# Antibody side-chain swaps against an ArsR family DNA-binding transcriptional regulator from Micrococcales

Target (residues named without a prefix): MIWSQSGKTREIDLQVRTLAHPGRSELRLDAVLSALSDPVRRQIVSQLADVPGEQACSAFQLPVSKSTSTHHFRVLREAGVIEQHYRGTAILNSLRAADLEAQFPGLLRAVLQAAIKEASATATAARPQAGQLNAEV

Starting antibody Fv (heavy chain H: and light chain L:, each numbered sequentially): VH: QVQLVQSGAEVKKPGSSVKVSCKASGGFSDFVIISWVRQAPGQGLEWMGGIGLLLDKPNYAQKFQGRVTITADESTSTAYMELSSLRSEDTAVYYCARHEYGSIESVWFNIWGQGTMVTVSS VL: DIQMTQSPSTLSASVGDRVTITCRASQSVLISLAWYQQKPGKAPKLLIYKASKLASGVPSRFSGSGSGTEFTLTISSLQPDDFATYYCQQDNRFPLTFGGGTKVEIK

The two are predicted to dock like this:
């Protein structure tokens, strides 16, 4: 069953250039927790949680190399935390928040809120004067 | 089958406040962003603000910053918009709308409430 | 803020006409662009999302195209039910913004 074999080039480029994603019912808690255990991946997810639309990979300023960034996006995609798709040569990313909420109610929110609290505590410890920005909600 | 049902029409005096509710049938588990959009008579659509349900983080259009407060109560599946210091130019139909992202397996759709007429007059 | 400029503001057309409405964003919104139809006294109805994807239950005579800053909504053969006002909206980033609207009137 070879869906990528021959066809109209125009239609193949629009329909076949997809990336593999687990379906909603295929999401695994182990994979999601592992994907969210890395601070760079939580930075990606937090940035996606702050916007309604999709973001190109180039919209992220991450503290790692480009090859390492690509790995992080792949881990998030394969775990089902983000959706990726091609638009021309760019890869657009969006958060699979509805799928995660359906399978693991409250998980993504709890992880991101904890990450915000941890980052606030670290910023306060790094500044002699207490940092004021605590995104508590 | 998700519906947004808004509270009823209101008549208000200048300087007062109004709080419009928006209840989601079927709950908020699939809602990520609830927006409030108003439309004055004969005018276009104007986004006032919205709340991202994941982090309970409101965002406001600059025009309404300081006068609008948007909240959500997940236990009752209800979002609220409160507009203070009302003026006659705030007379409009106020809509809530759902902005969905984050589902790979379902078709994106945008669902609107029926609208709430708010009339501000002396 | 991303400003959305719609043109024309008013368009007169006959049943059967091909109608094209344009929307320009002041900065790139990628494909995060929706089109709505609104009739008097009714809430807006989603027609197109992600620039080109047809919402459920929307007739195939409606189509959307574009990316970045330039977008079009096309009605291939205008029907009596299509006389309405049309709005574009970007949902790439807050604040969300609408175009000024295009009223499609009977000629």
């Amino acid at each position: 069953m070879i869906w990528s074999q021959s066809g109209k080039t125009r239609e193949i480029d629009l329909q076949v250039r997809t990336l593999a994603h687990p379906g909603r019912s295929e999401l695994r808690l182990d994979a999601v927790l592992s994907a969210l255990s890395d601070p760079v991946r939580r930075q990606i997810v937090s940035q996606l949680a702050d916007v309604p639309g999709e973001q190109a990979c180039s919209a992220f300023q991450l503290p790692v190399s480009k090859s390492t960034s690509t790995h992080h996006f792949r881990v998030l995609r394969e775990a089902g935390v983000i959706e990726q798709h091609y638009r021309g040569t760019a890869i657009l990313n969006s958060l699979r928040a509805a799928d995660l909420e359906a399978q693991f109610p409250g998980l993504l929110r709890a992880v991101l809120q904890a990450a915000i609290k941890e980052a606030s505590a670290t910023a306060t410890a790094a500044r002699p004067q207490a940092g004021q920005l605590n995104a508590e909600v | 089958q998700v519906q947004l049902v808004q509270s009823g029409a209101e008549v208000k005096k200048p300087g007062s406040s109004v709080k419009v509710s928006c209840k989601a049938s079927g709950g908020f588990s699939d809602f990520v962003i609830i927006s409030w959009v108003r439309q004055a008579p004969g005018q276009g659509l104007e986004w006032m603000g919205g709340i991202g349900l994941l982090l309970d983080k409101p965002n406001y259009a600059q025009k309404f910053q300081g006068r609008v407060t948007i909240t959500a109560d997940e236990s009752t599946s209800t979002a609220y918009m409160e507009l203070s210091s009302l003026r006659s130019e705030d007379t409009a139909v106020y809509y809530c709308a759902r902005h969905e992202y984050g589902s790979i397996e379902s078709v994106w759709f945008n669902i609107w409430g029926q609208g709430t007429m708010v009339t501000v007059s002396s | 803020d991303i400003q959305m400029t719609q043109s024309p503001s008013t368009l007169s057309a006959s049943v059967g006409d091909r109608v094209t409405i344009t929307c320009r964003a002041s900065q790139s919104v990628l494909i995060s662009l929706a089109w709505y139809q609104q009739k008097p006294g009714k809430a807006p109805k989603l027609l197109i999302y992600k620039a080109s994807k047809l919402a459920s239950g929307v007739p195939s005579r409606f189509s959307g195209s574009g990316s970045g800053t330039e977008f079009t909504l096309t009605i291939s053969s205008l029907q009596p039910d299509d006389f309405a006002t049309y709005y574009c909206q970007q949902d790439n980033r807050f604040p969300l913004t609408f175009g000024g609207g295009t009223k499609v009137e009977i000629k």

All structures and binding changes here are computed, and none was confirmed by measurement.

## L:Asp91→Tyr

Q: What does L:Asp91→Tyr in CDR-L3 do to the starting design?

A: It is expected to enhance affinity, and this candidate becomes the current lead. Both side chains pack against the target's loop residue Pro52, and the backbone hydrogen bond with Gly53 persists. An aromatic ring probably suits proline better than a carboxylate does. Elsewhere, H:Asp30 gains a salt bridge to Arg109 but nears the like-charged Glu101, and L:Lys50 loses its bridge to Glu54.

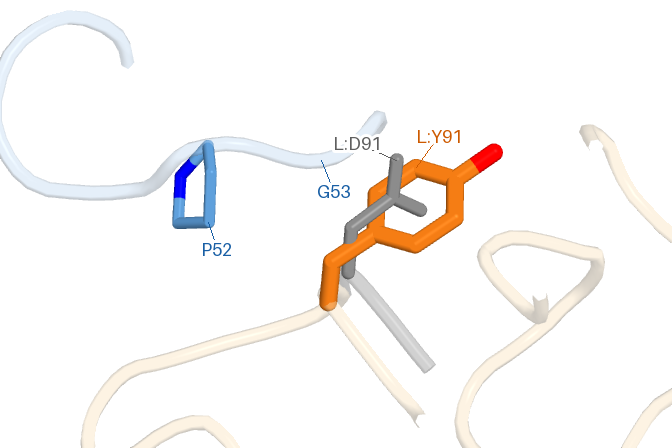
L:Asp91→Tyr beside Pro52 and Gly53, with the old side chain gray, the new one orange and target residues blue. Only one of the repeated predictions is pictured each time, with dashes for its possible hydrogen bonds; a bond that most other predictions lack is treated as absent in the text.

## H:Asp30→Gly/L:Ser32→Ala

Q: How does the current lead respond to H:Asp30→Gly/L:Ser32→Ala, in CDR-H1 and CDR-L1?

A: Predicted affinity is about the same, so neither swap is kept. Glycine gives up both the attraction to Arg109 and the repulsion from Glu101, which may cancel. L:Ser32 only grazed Gly53 and Glu54, and alanine makes no lasting contact.

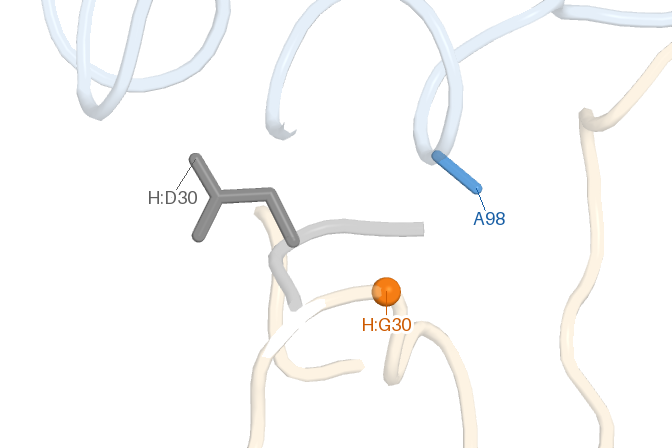
H:Asp30→Gly near Ala98, with the old binder superimposed on the new pose.

## H:Asp56→Tyr/L:Leu96→Lys

Q: What follows from H:Asp56→Tyr/L:Leu96→Lys, in CDR-H2 and CDR-L3?

A: By the model, this candidate is far less likely to bind, and it is dropped. In the current lead, H:Asp56 forms a salt bridge with Arg109 and L:Leu96 lies against Pro52. The candidate cannot be placed reliably, so its contacts are unknown. Removing the acid or putting a charge beside proline could each be responsible.

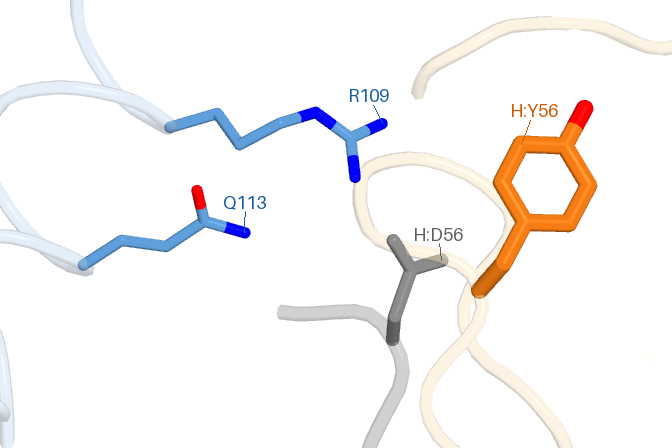
H:Asp56→Tyr near Arg109 and Gln113, with the candidate superimposed on the earlier design's pose.

## H:Gly102→Val/L:Arg93→Tyr

Q: How does H:Gly102→Val/L:Arg93→Tyr, in CDR-H3 and CDR-L3, fare?

A: Predicted affinity is much lower, and the current lead stays. H:Gly102 makes backbone hydrogen bonds with Ala97 and Ala98, while L:Arg93 only brushes Pro52. No dependable pose emerges after the swaps. Branched valine may obstruct the close approach glycine allows, though the tyrosine could also contribute.

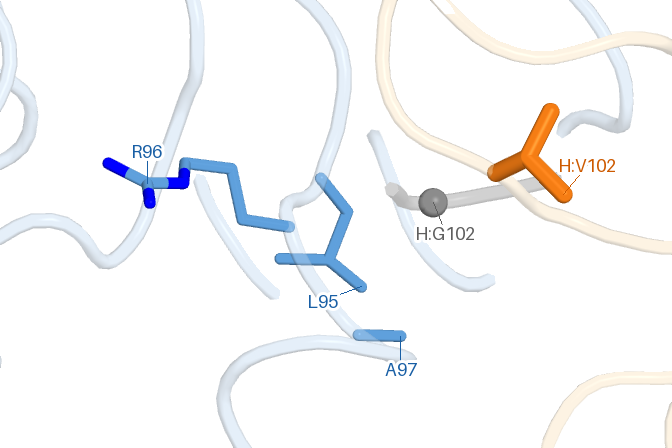
H:Gly102→Val beside Leu95, Arg96 and Ala97.

## H:Ser103→Ile/H:Ile104→Trp

Q: What happens with H:Ser103→Ile/H:Ile104→Trp, neighbors in CDR-H3?

A: The pair is expected to reduce affinity and is discarded. H:Ile104 packed against His21 and Glu83 and hydrogen-bonded to Asp99 through its backbone, whereas tryptophan holds no stable contact. The light touches of H:Ser103, including Arg24 and Asp99, shrink to Leu95 alone. The added hydrophobic bulk seems ill suited to this largely polar patch.

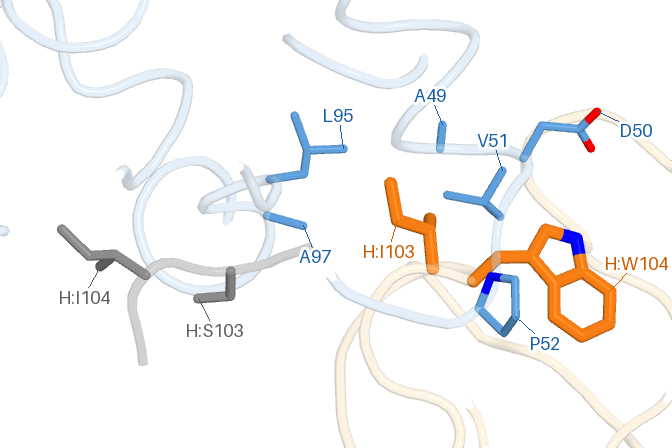
H:Ser103→Ile/H:Ile104→Trp near Ala49, Asp50, Val51, Pro52, Leu95 and Ala97, with the old binder superimposed on the new pose.

## L:Ile31→Ser/L:Phe94→Trp

Q: What is the effect of L:Ile31→Ser/L:Phe94→Trp, in CDR-L1 and CDR-L3?

A: Predicted affinity is higher, and both swaps enter the current lead. Tryptophan preserves phenylalanine's packing on Pro52 and adds a hydrogen bond to the Asp50 backbone, which its ring NH makes possible. L:Ile31 merely skimmed Glu54, His85, Arg87 and Leu92, and serine still brushes Glu54. The new bond is a plausible cause, but neither swap is tested alone.

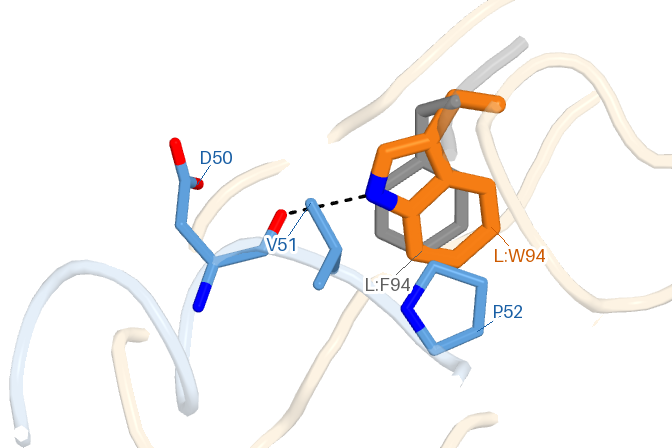
L:Phe94→Trp beside Asp50, Val51 and Pro52.

## L:Leu96→Ile

Q: What does L:Leu96→Ile in CDR-L3 change?

A: Expected affinity is essentially unchanged, so leucine stays. Leucine packed against Pro52, and isoleucine touches it only lightly. A nonpolar side chain of the same size appears to serve equally well.

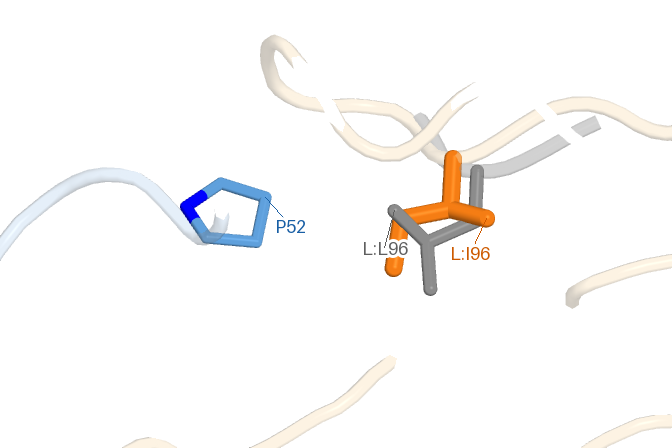
L:Leu96→Ile beside Pro52.

## H:Asp30→Ser/H:Ile104→Arg

Q: How does H:Asp30→Ser/H:Ile104→Arg, in CDR-H1 and CDR-H3, compare?

A: This candidate is more likely to bind, by the model, and becomes the current lead. Serine gives up the Arg109 salt bridge but still packs there, and a hydrogen bond replaces the repulsion from Glu101. H:Asp56 now bridges to Arg109.

Arginine trades isoleucine's contacts with His21, Arg96 and Asp99 for a backbone hydrogen bond to Glu83, against which it still packs. Its positive charge may suit that acidic strand residue, although no salt bridge appears. H:Gly102 loses its backbone bonds to Ala97, Ala98 and Asp99, and the credit for the net gain cannot be divided between the swaps.

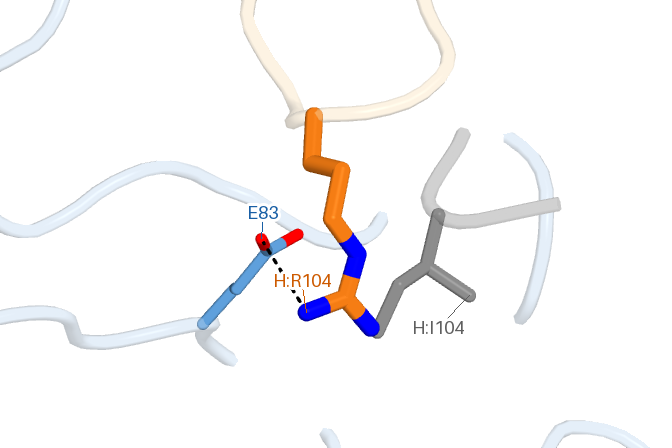
H:Ile104→Arg beside Glu83, with the old binder superimposed on the new pose.

## H:Phe31→Lys/H:Leu54→Phe

Q: What comes of H:Phe31→Lys/H:Leu54→Phe, in CDR-H1 and CDR-H2?

A: The swaps are expected to reduce affinity sharply and are set aside. H:Phe31 covered Ala97, Ala98 and Glu101, while lysine retains only Ala98. At H:54, phenylalanine still meets Ala49, Leu108 and Arg109 but loses Leu112, and the backbone hydrogen bond moves from Gln113 to Arg109. H:Ser30's contacts and H:Asp56's salt bridge also vanish. Either swap may spoil the fit against these helices.

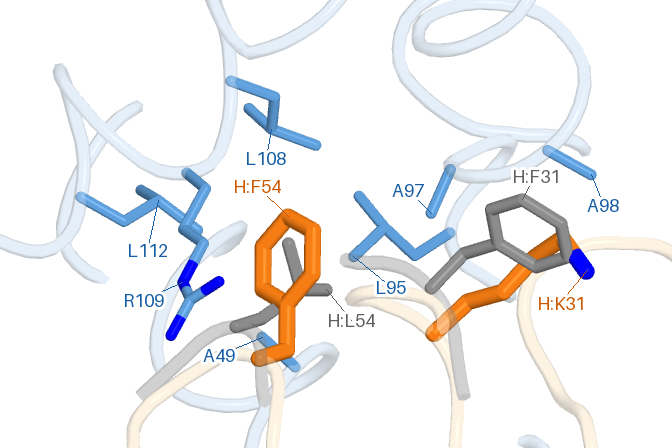
H:Phe31→Lys/H:Leu54→Phe among Ala49, Leu95, Ala97, Ala98, Leu108, Arg109 and Leu112.

## H:Leu53→Asp/H:Arg104→His

Q: Where does H:Leu53→Asp/H:Arg104→His, in CDR-H2 and CDR-H3, leave the design?

A: Predicted affinity is far lower, so the current lead stands. Aspartate keeps leucine's backbone hydrogen bond to Arg109 without forming a salt bridge. Histidine, shorter and mostly neutral, packs on Glu83 but lacks arginine's backbone bond to it. H:Leu54 also loses Ala49 and Gln113, hinting that the new acid unsettles its loop. The contacts only partly explain so large a drop.

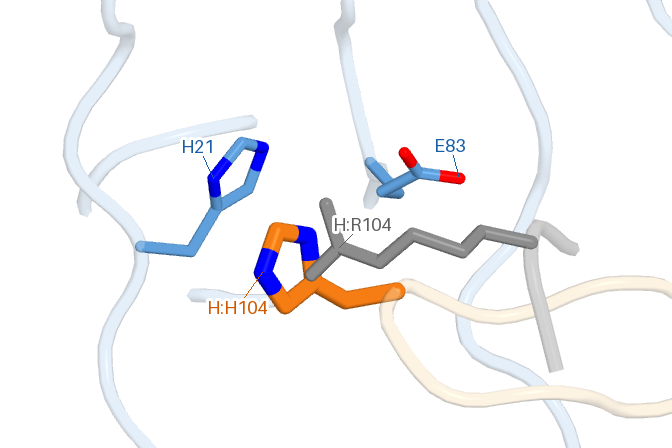
H:Arg104→His near His21 and Glu83, with the old binder superimposed on the new pose.

## H:Phe31→Tyr

Q: What does H:Phe31→Tyr do in CDR-H1?

A: The model finds binding about as likely as before, and phenylalanine is retained. Both rings cover Ala97, Ala98 and Glu101. The ring seems to do the work, with the added hydroxyl finding no partner on the target.

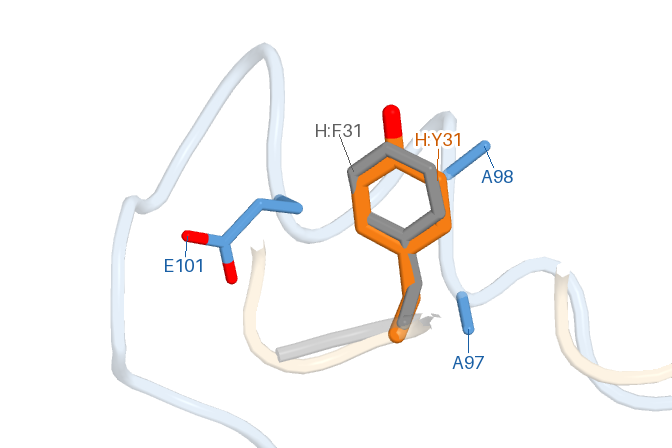
H:Phe31→Tyr beside Ala97, Ala98 and Glu101.

## H:Leu55→Phe/H:Glu100→Met

Q: How does the design take H:Leu55→Phe/H:Glu100→Met, in CDR-H2 and CDR-H3?

A: It is less likely to bind, by the model, and neither swap carries forward. Phenylalanine keeps leucine's packing on Ala49, Leu112 and Ile116 but loses Asp50 and the backbone bond to Gln113. Methionine rests on Ala98, which glutamate only grazed. New hydrogen bonds form elsewhere, but H:Leu54 leaves Leu108 and H:Asp56 loses its Arg109 bridge. The ring may crowd CDR-H2, though methionine's part is unresolved.

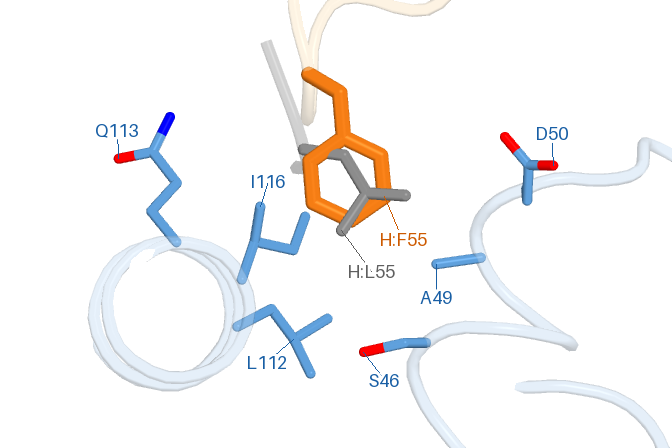
H:Leu55→Phe among Ser46, Ala49, Asp50, Leu112, Gln113 and Ile116.

## H:Leu55→Ile

Q: What about H:Leu55→Ile alone, in CDR-H2?

A: Predicted affinity holds about level, and leucine remains. Isoleucine keeps the packing on Ala49, Asp50, Leu112 and Ile116. The backbone bond to Gln113 goes, while H:Tyr101 gains a hydrogen bond to the Ala49 backbone. Losing the Gln113 bond is therefore unlikely to explain the phenylalanine result by itself, and aliphatic fit may matter more.

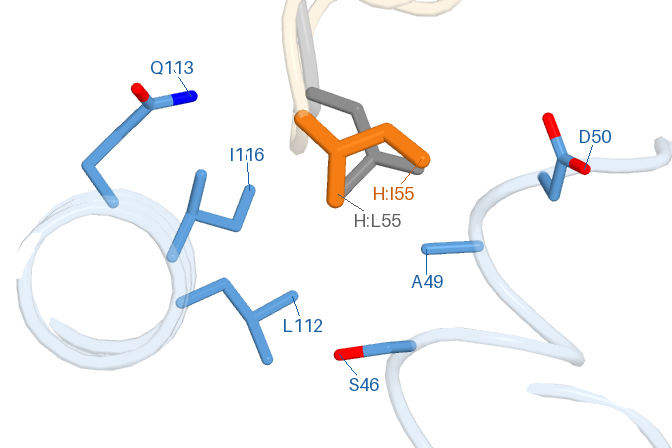
H:Leu55→Ile among Ser46, Ala49, Asp50, Leu112, Gln113 and Ile116.

## H:Asn110→Phe

Q: What results from H:Asn110→Phe in CDR-H3?

A: The swap is expected to leave affinity much as it is, and is not adopted. Neither side chain makes lasting contact with the target, so the ring presumably has nothing there to grip.

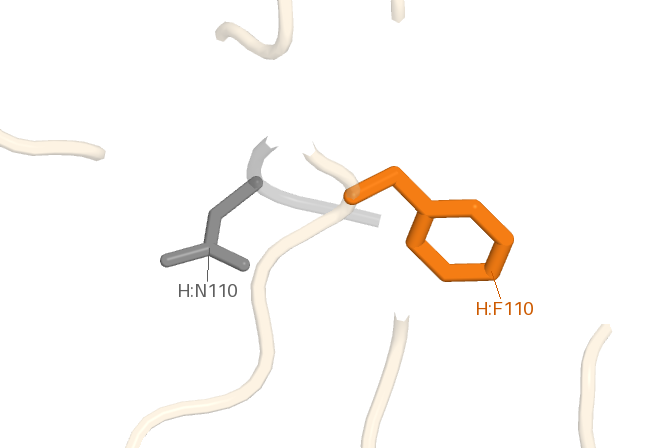
H:Asn110→Phe, with no target residue near enough to draw.

## L:Leu96→Trp

Q: How does L:Leu96→Trp in CDR-L3 turn out?

A: Predicted affinity is lower, so leucine stays. Tryptophan packs against Pro52, which leucine only brushes in the current lead. L:Tyr91, L:Trp94 and H:Tyr101 also gain contacts, while L:Leu30 loses Leu92. These changes do not readily explain the decline, but a large ring may strain a position where leucine and isoleucine both fit.

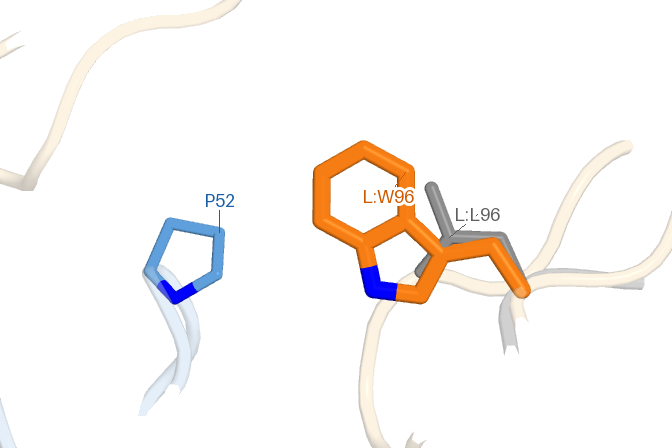
L:Leu96→Trp beside Pro52.

## The resulting design

The best design overall carries H:Asp30→Ser/H:Ile104→Arg/L:Ile31→Ser/L:Asp91→Tyr/L:Phe94→Trp. Its predicted affinity is much higher than the starting design's, and its interface is modelled with confidence.

Final sequence: VH: QVQLVQSGAEVKKPGSSVKVSCKASGGFSSFVIISWVRQAPGQGLEWMGGIGLLLDKPNYAQKFQGRVTITADESTSTAYMELSSLRSEDTAVYYCARHEYGSRESVWFNIWGQGTMVTVSS VL: DIQMTQSPSTLSASVGDRVTITCRASQSVLSSLAWYQQKPGKAPKLLIYKASKLASGVPSRFSGSGSGTEFTLTISSLQPDDFATYYCQQYNRWPLTFGGGTKVEIK

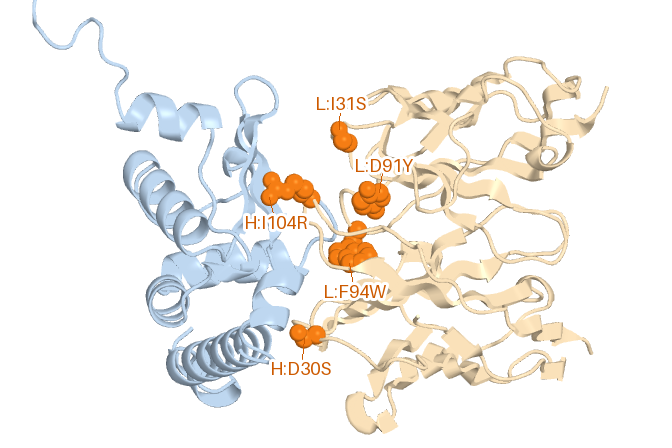
The whole final complex, with the target pale blue, the binder pale orange and side chains that differ from the start as orange spheres.

## What this target wants from a binder

Around the Pro52–Gly53 loop, the predictions favor aromatic residues and hydrogen bonds to the target's backbone. L:Trp94 and H:Trp108 pack on Pro52, L:Trp94 bonds to Asp50, and L:Tyr91 and L:Asn92 pair with Gly53. Tyrosine at L:91 is the only gain traced to a single swap. Nearby, L:96 does best with leucine or isoleucine.

On the helices, they favor medium-sized aliphatic residues at H:54 and H:55 against Ala49, Leu108, Leu112 and Ile116, and phenylalanine or tyrosine at H:31 over Ala97 and Ala98. The best design balances the charges there with H:Asp56 and H:Glu74 at Arg109, H:Lys57 at Asp50, and a small, neutral hydrogen-bonder, H:Ser30, at Glu101.

Along the strands, they favor arginine at H:104 beside Glu83 and glycine at H:102, whose backbone bonds with Leu95 and Pro52. L:Leu30 covers Arg87 and Leu92.

The predictions disfavor tryptophan at L:96. On the weaker evidence of paired swaps, they also argue against rings at H:54, H:55, H:56 or H:104, added bulk at H:102 or H:103, and charges at H:31, H:53 or L:96.